# Reshaping a minibinder against a viral DUF1566 domain

Our target was a DUF1566 domain-containing protein from Dulem virus 29: MKLTWIENKGVLIEIDGEIPHKFIVFKRDIEEKKDWWDGKKACEDIFCRMTTSQELSIIYENKEEINKLMTENGGEPLKEDFYWSSSEYSYNSAWSQSFSNGSIYRSYGKSDGNYVRPVLAF

Our starting point was this 64-residue minibinder: NIEFEKFSEMSEEDRRIALRMLIERLYRDIERFKKETDEDIREILIDDISEYMEAIMRLLKAMQ

In silico complex, binder last:
């Protein structure tokens, strides 16, 4: 796995494997905690999307290096709190993950507020 | 899910599915490159296109 700072965008993650997988962790969170629908829309408004739950887990596993690159290059480090994913559990709940300890919450209520880190998909 | 499997471990049917998927993703990247105006993103797309071409070549060898 390779992590690279992309000027004015964020951290490019390149996953090792037979099939290419890469995405950019955007340089900052969506401003303030958002409910799931507002968070999804806010990402779309800047031509990004929410992470999948799998992508969110990858970001968590690499949090220390990602945050180092963010801090060194004027980006916003990921917070020690819950982040939304686009992965739905039901019509009114979705997956989220704590970035303080990595705990995954599959049935987090969509009307509750969580942080959102946009990604640029490839 | 074939997206994360090694080509050598796939069935013949799964390799054919993977080949079509790689070709479709290569085409998608080429079309995105033609429309993209951000130079950093364009460079990433060039690298991604090259990697898809290399993956296609490796998969074709595995289908021999």
């Amino acid at each position: 796995m390779k992590l690279t700072w992309i000027e004015n965008k964020g951290v490019l993650i390149e996953i090792d494997g037979e099939i290419p997988h890469k995405f950019i962790v955007f340089k900052r969170d969506i401003e303030e905690k958002k409910d799931w629908w507002d968070g999804k829309k806010a990402c779309e408004d800047i031509f990004c999307r929410m992470t999948t739950s799998q992508e969110l887990s990858i970001i968590y596993e690499n949090k220390e290096e990602i945050n180092k690159l963010m801090t060194e290059n004027g980006g916003e480090p990921l917070k020690e709190d819950f982040y939304w994913s686009s992965s739905e559990y039901s019509y009114n709940s979705a997956w989220s993950q704590s970035f303080s300890n990595g705990s995954i919450y599959r049935s987090y209520g969509k009307s509750d507020g969580n942080y959102v880190r946009p990604v640029l998909a490839f | 899910n074939i997206e994360f499997e090694k080509f050598s471990e796939m069935s013949e049917e799964d390799r054919r599915i993977a080949l079509r998927m790689l070709i479709e993703r290569l085409y998608r990247d080429i079309e995105r490159f033609k429309k993209e105006t951000d130079e950093d993103i364009r460079e990433i797309l060039i690298d991604d296109i090259s990697e898809y071409m290399e993956a296609i070549m490796r998969l074709l060898k595995a289908m021999q």

The site on the target ran from strand residues I6, K9 and L12, past K22 and the terminal F122, to a loop carrying E18, I19 and P20, with H21 and Q54 nearby. The binder met it with an N-terminal loop and two helices. Every structure and outcome here was computed rather than measured. Each variant was compared with its parent, the best design up to that point.

## 1. E51N

We began in the binder's second helix, where E51 rested on target P20 and formed a salt bridge with K22, close to the like-charged E14. The predicted effect of E51N was to weaken binding. Asparagine kept the P20 contact, and binder D47 took over the bridge. Apparently, moving the charge pair did not make up for losing it here.

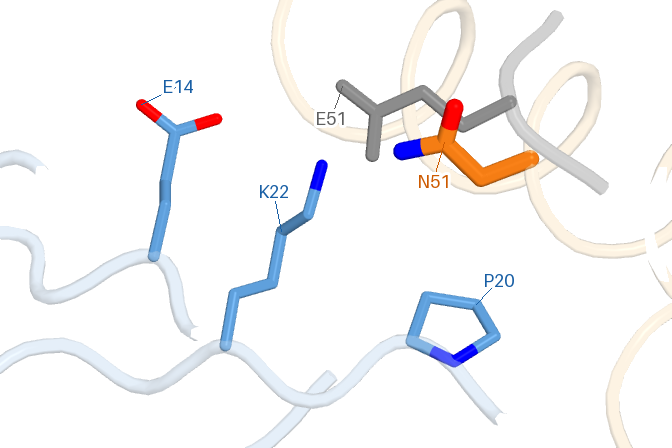
E51N beside target E14, P20 and K22, with the old side chain gray, the new one orange and target residues blue. In every panel, a dashed line is a polar contact in that particular model; only those that persist from model to model count as bonds in the text.

## 2. F4Y, D40R and Y52V

In the parent, F4 lay against target H21 and Q54, D40 against I6, and Y52 against P20. Predicted binding after these replacements deteriorated sharply. The variant could not be placed reliably on the target. Valine may have been too small to cover P20, but any of the changes could have been responsible.

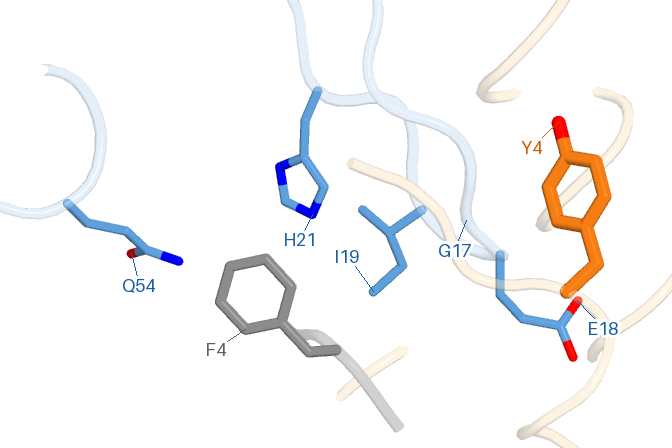
F4Y overlaid on the parent's pose, near target E18, I19, H21 and Q54.

## 3. F4T, E51W and A55K

Here F4 was the contact with target H21 and Q54, E51 was the partner of P20 and K22, and A55 only grazed E18 and P20. The variant showed a large predicted loss in affinity, and its position was uncertain. Removing both an aromatic ring and a salt bridge was plausibly too much.

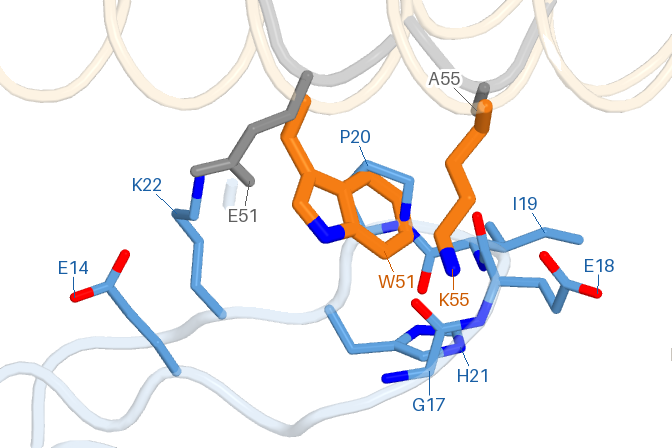
E51W and A55K overlaid on the parent's pose, near target E14, E18, P20 and K22.

## 4. E3D and M21E

Binder E3 lay against target H21 and hydrogen-bonded to it, while binder M21 touched target I19. This variant was expected to bind far less avidly than the parent. No dependable complex emerged. I would suspect the new charge facing nonpolar I19, though the shortened E3 could also have contributed.

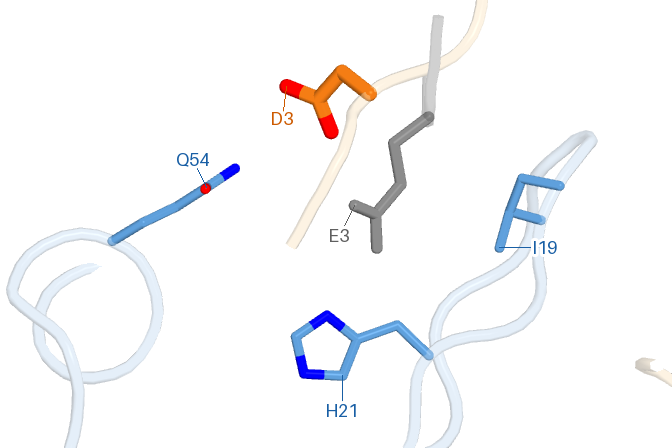
E3D near target I19, H21 and Q54.

## 5. F4Y, E5D and I44K

Besides F4 on target H21 and Q54, this variant altered E5, which brushed E18, and I44, which nestled against I6, L12 and F122. Together, the replacements greatly weakened predicted binding and left the arrangement unresolved. Lysine would have brought charge into a hydrophobic patch, a likely cost, though it was not tested alone.

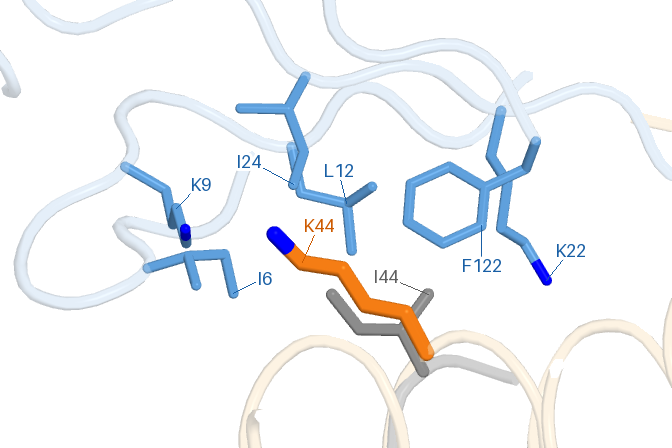
I44K overlaid on the parent's pose, near target I6, L12 and F122.

## 6. I41V and D48P

Both positions sat in the second helix, I41 against target K9 and F122, and D48 in a salt bridge with K22. Modelled binding deteriorated severely, with no trustworthy placement. Proline lacks the backbone hydrogen a helix needs, so it may have distorted this binding face, while valine offered less surface.

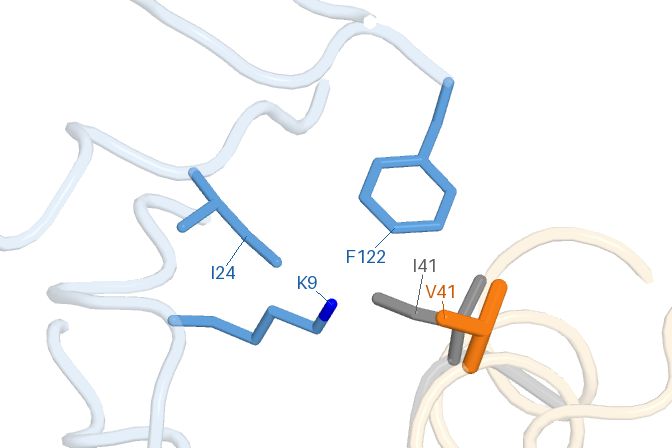
I41V overlaid on the parent's pose, near target K9, I24 and F122.

## 7. E13S, L45A and D48A

Binder E13 had no lasting contact, L45 leaned on target F122, and D48 paired with K22. The variant showed a loss in predicted affinity. Its binding position was unclear, so I can only suggest that trimming L45 left F122 poorly covered.

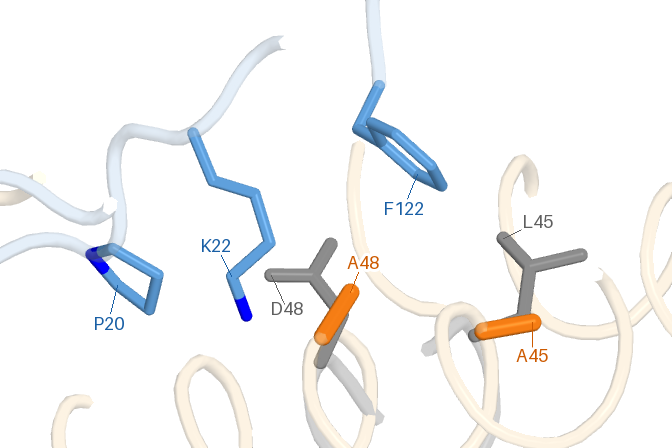
D48A and L45A overlaid on the parent's pose, near target P20, K22 and F122.

## 8. E3L

We returned to E3, the binder's hydrogen-bond partner for target H21. The E3L variant was predicted to bind more avidly than the parent. Leucine left H21 and settled against target I19, suggesting that nonpolar contact was worth more here than an exposed hydrogen bond. This variant became the parent.

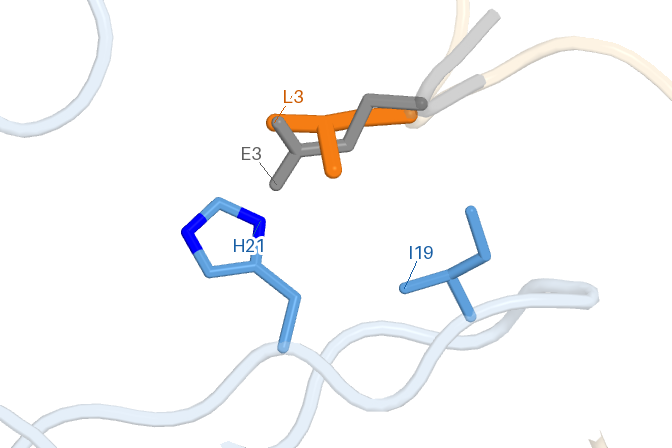
E3L near target I19 and H21.

## 9. F7K, I44W and A55K

Binder F7 covered target E18 and I19, with a backbone hydrogen bond to E18. I44 sat against I6, L12 and F122, and A55 skimmed E18 and P20. The computed effect was to weaken binding drastically, leaving no credible pose. Lysine may have uncovered I19, or tryptophan may have crowded the patch around L12.

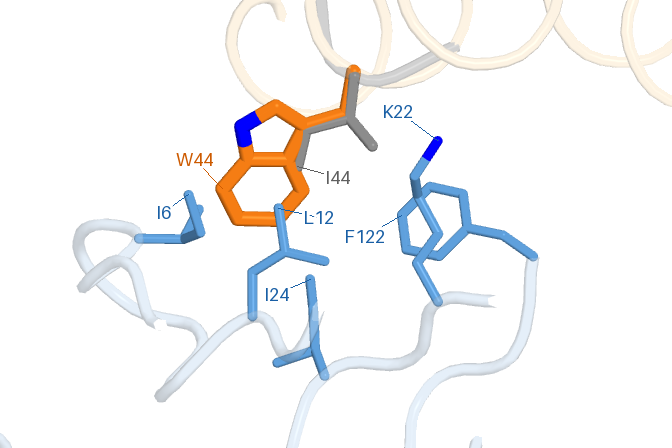
I44W overlaid on the parent's pose, near target I6, L12 and F122.

## 10. R25Q, I41F and Y52E

R25, in the first helix, lightly touched target I19 and P20. I41 met K9 and F122, and Y52 covered P20. Predicted binding fell steeply, and the model could not settle on a complex. Extra bulk at 41 and a charge against P20 were both plausible liabilities.

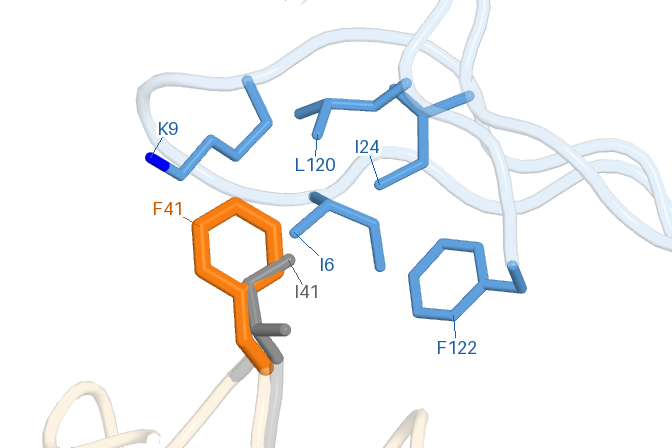
I41F overlaid on the parent's pose, near target I6, K9 and F122.

## 11. R25Q and I44L

This pair combined R25, at the edge of target I19 and P20, with I44, on I6, L12 and F122. The variant showed a large loss in modelled affinity. Q25 hydrogen-bonded to the backbone of target F122, but L44 no longer reached L12, and binder D40 left I6. The new bond apparently could not offset looser packing.

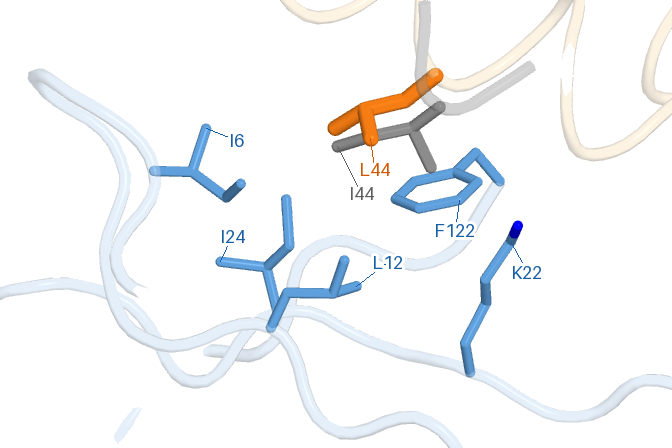
I44L near target I6, L12 and F122.

## 12. N1S and R25Q

Both old residues were peripheral, N1 grazing target Q54 and R25 grazing I19 and P20. The variant was expected to bind less avidly than the parent. S1 still brushed Q54, Q25 shifted toward target F122, and binder D40 lost I6. These small shifts did not reveal which replacement mattered.

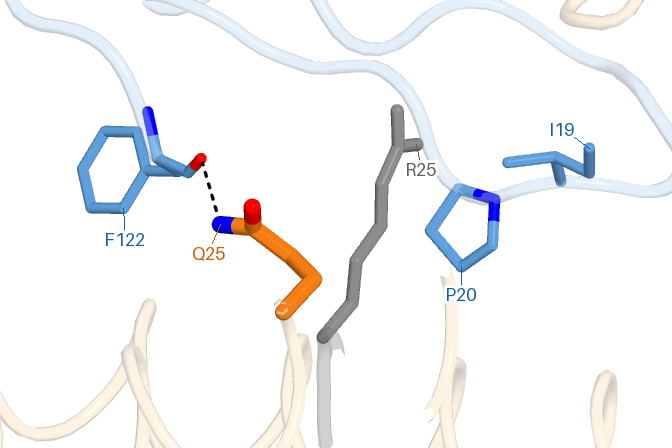
R25Q near target I19, P20 and F122.

## 13. I44L

Now I44, the contact for target I6, L12 and F122, was replaced alone. The predicted effect was to weaken binding. Leucine retained only F122. Binder D48 gained contact with F122, but I41 lost it and D40 lost I6. Leucine and isoleucine are isomers, so the patch probably depended on where the side chain branched.

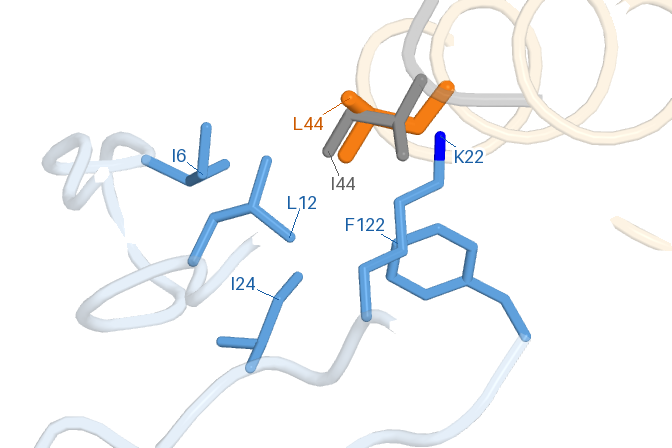
I44L beside target I6, L12, K22 and F122.

## 14. N1V, L3I and Y52F

In the parent, N1 brushed target Q54, L3 touched I19, and Y52 touched P20. Modelled binding deteriorated. All those contacts survived, while binder I2 reached target H21 and R25 hydrogen-bonded to the F122 backbone. The contacts did not explain the decline.

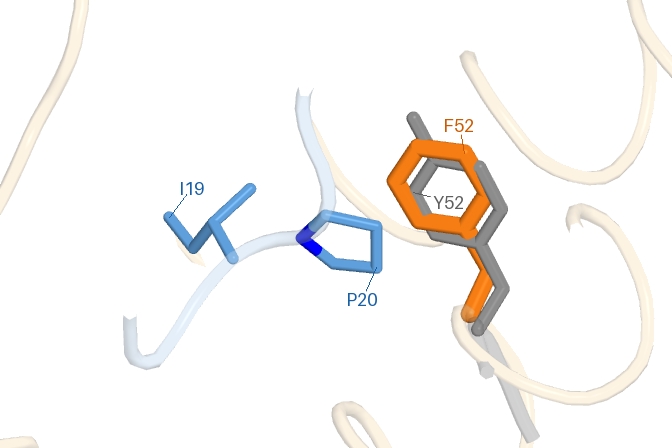
Y52F near target I19 and P20.

## 15. R25Q

Next came R25 by itself, with its glancing contact on target I19 and P20. The variant showed a loss in computed affinity. Q25 just reached F122 and binder N1 hydrogen-bonded to Q54, but D38 lost its salt bridge with target K9 and D40 left I6. Arginine may have helped position the binder despite touching so little.

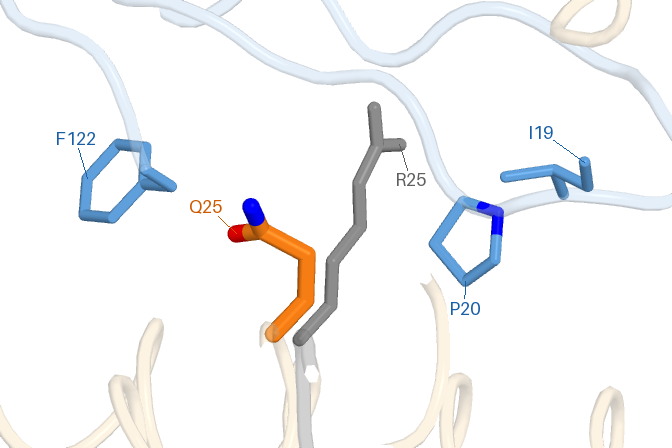
R25Q beside target I19, P20 and F122.

## 16. R20K

Binder R20, in the first helix, had no persistent contact with the target. The R20K variant was predicted to bind about as well as the parent. Lysine also stayed clear of the target and preserved the charge, which probably explained the tie. The parent was retained.

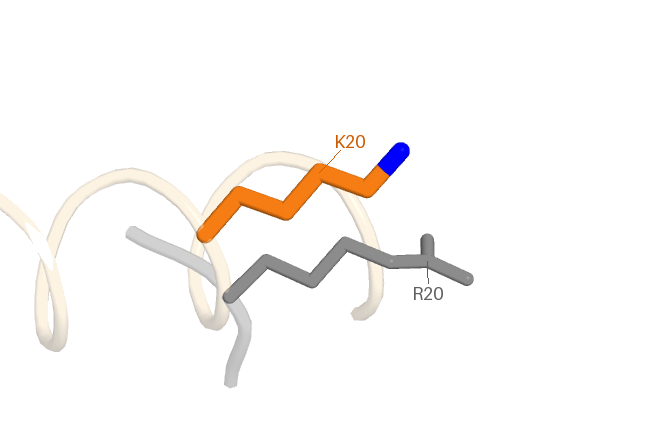
R20K, with no target residue close enough to draw.

## 17. E5M, I46K and D47E

Binder E5 only brushed target E18, and neither I46 nor D47 held a regular contact. The predicted effect of these replacements was to strengthen binding. M5 still grazed E18, K46 and E47 made no stable contact, and L3 actually left target I19. Removing an acid near E18 may have helped, but the contacts gave no clear explanation. All three replacements were carried forward.

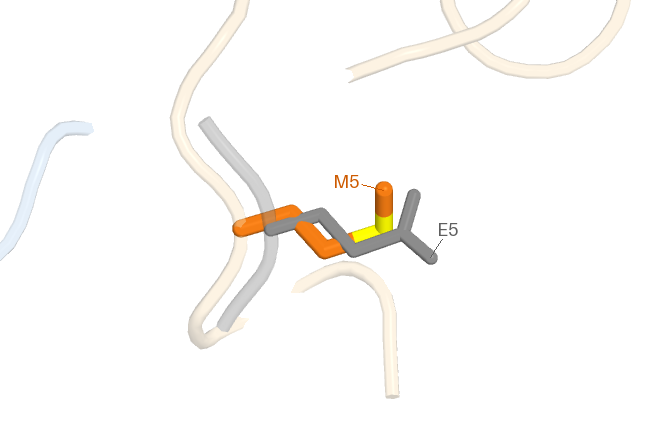
E5M, with no target residue close enough to draw.

## 18. D38G and E51Q

Binder D38 formed a salt bridge with target K9, and E51 formed one with K22 while resting on P20. Predicted binding deteriorated. G38 lost contact, Q51 kept P20 and hydrogen-bonded to K22, and binder F4 gained target I15. As with asparagine, a neutral amide at 51 may have been a poor substitute, although glycine could have shared the blame.

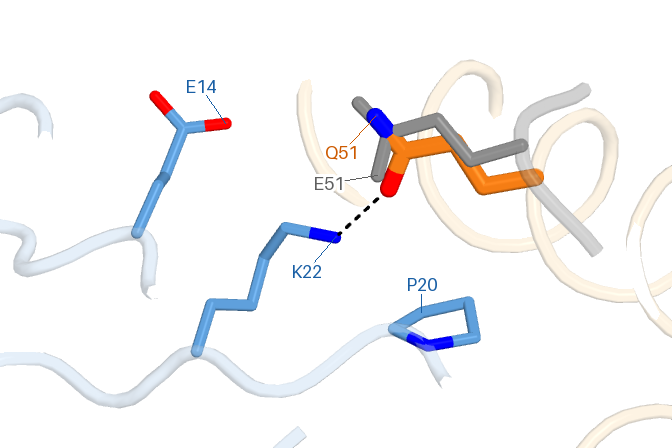
E51Q near target E14, P20 and K22.

## 19. N1S and D48A

Binder N1 skimmed target Q54, while D48 lay against K22 in a salt bridge. The variant showed a gain in predicted affinity and was kept. S1 still skimmed Q54, and A48 lightly touched K22 and F122. Binder E47 now bridged to K22, D29 reached F122, and F4 reached I58, while L22, D38 and D40 lost target I19, K9 and I6, respectively. Alanine may have made room for this rearrangement, though neither replacement was tested alone.

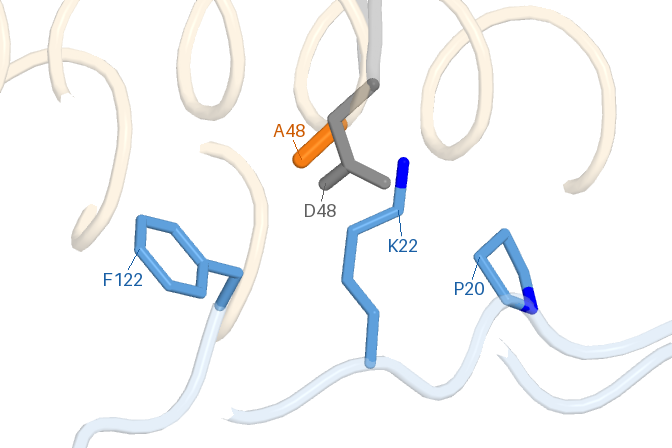
D48A near target P20, K22 and F122.

## What the target wanted

That variant was the best overall, carrying N1S, E3L, E5M, I46K, D47E and D48A. Its interface was modelled with confidence, and its predicted binding was far better than the starting design's.

Here is its sequence: SILFMKFSEMSEEDRRIALRMLIERLYRDIERFKKETDEDIREILKEAISEYMEAIMRLLKAMQ

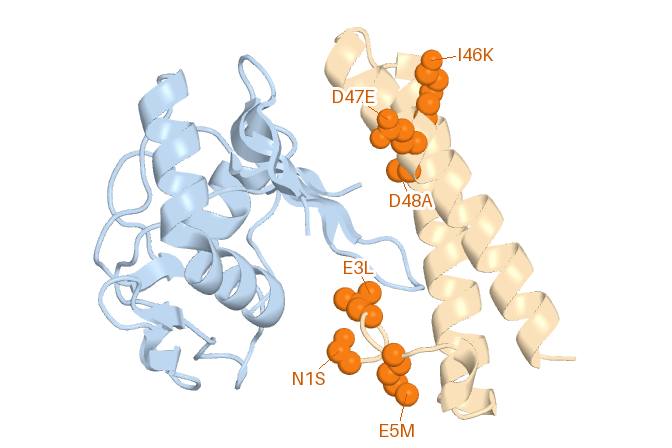
The final complex, with the target pale blue, the binder pale orange and side chains that differ from the start as orange spheres.

The predictions favored a fitted hydrophobic face. Binder I41, I44, L45 and Y52 gathered around target F122, with isoleucine preferred to leucine at 44 for reaching I6 and L12. Binder F7 and M21 covered target I19, Y52 and A55 covered P20, and F4 met I15 and I58. Most of these positions changed only in combination, so their individual importance remained an inference.

Around that face, the predictions favored glutamates at 47 and 51 for target K22, with a small residue at 48 in that setting. Binder R28, R32 and R58 hydrogen-bonded to the target backbone at F122, A121 and E18. Leucine was preferred to glutamate at 3, and arginine to glutamine at 25. The changes to avoid, by these predictions, were neutralizing E51 and, more tentatively, adding charge or much bulk to the hydrophobic face, stripping its aromatic rings, or putting proline in the second helix.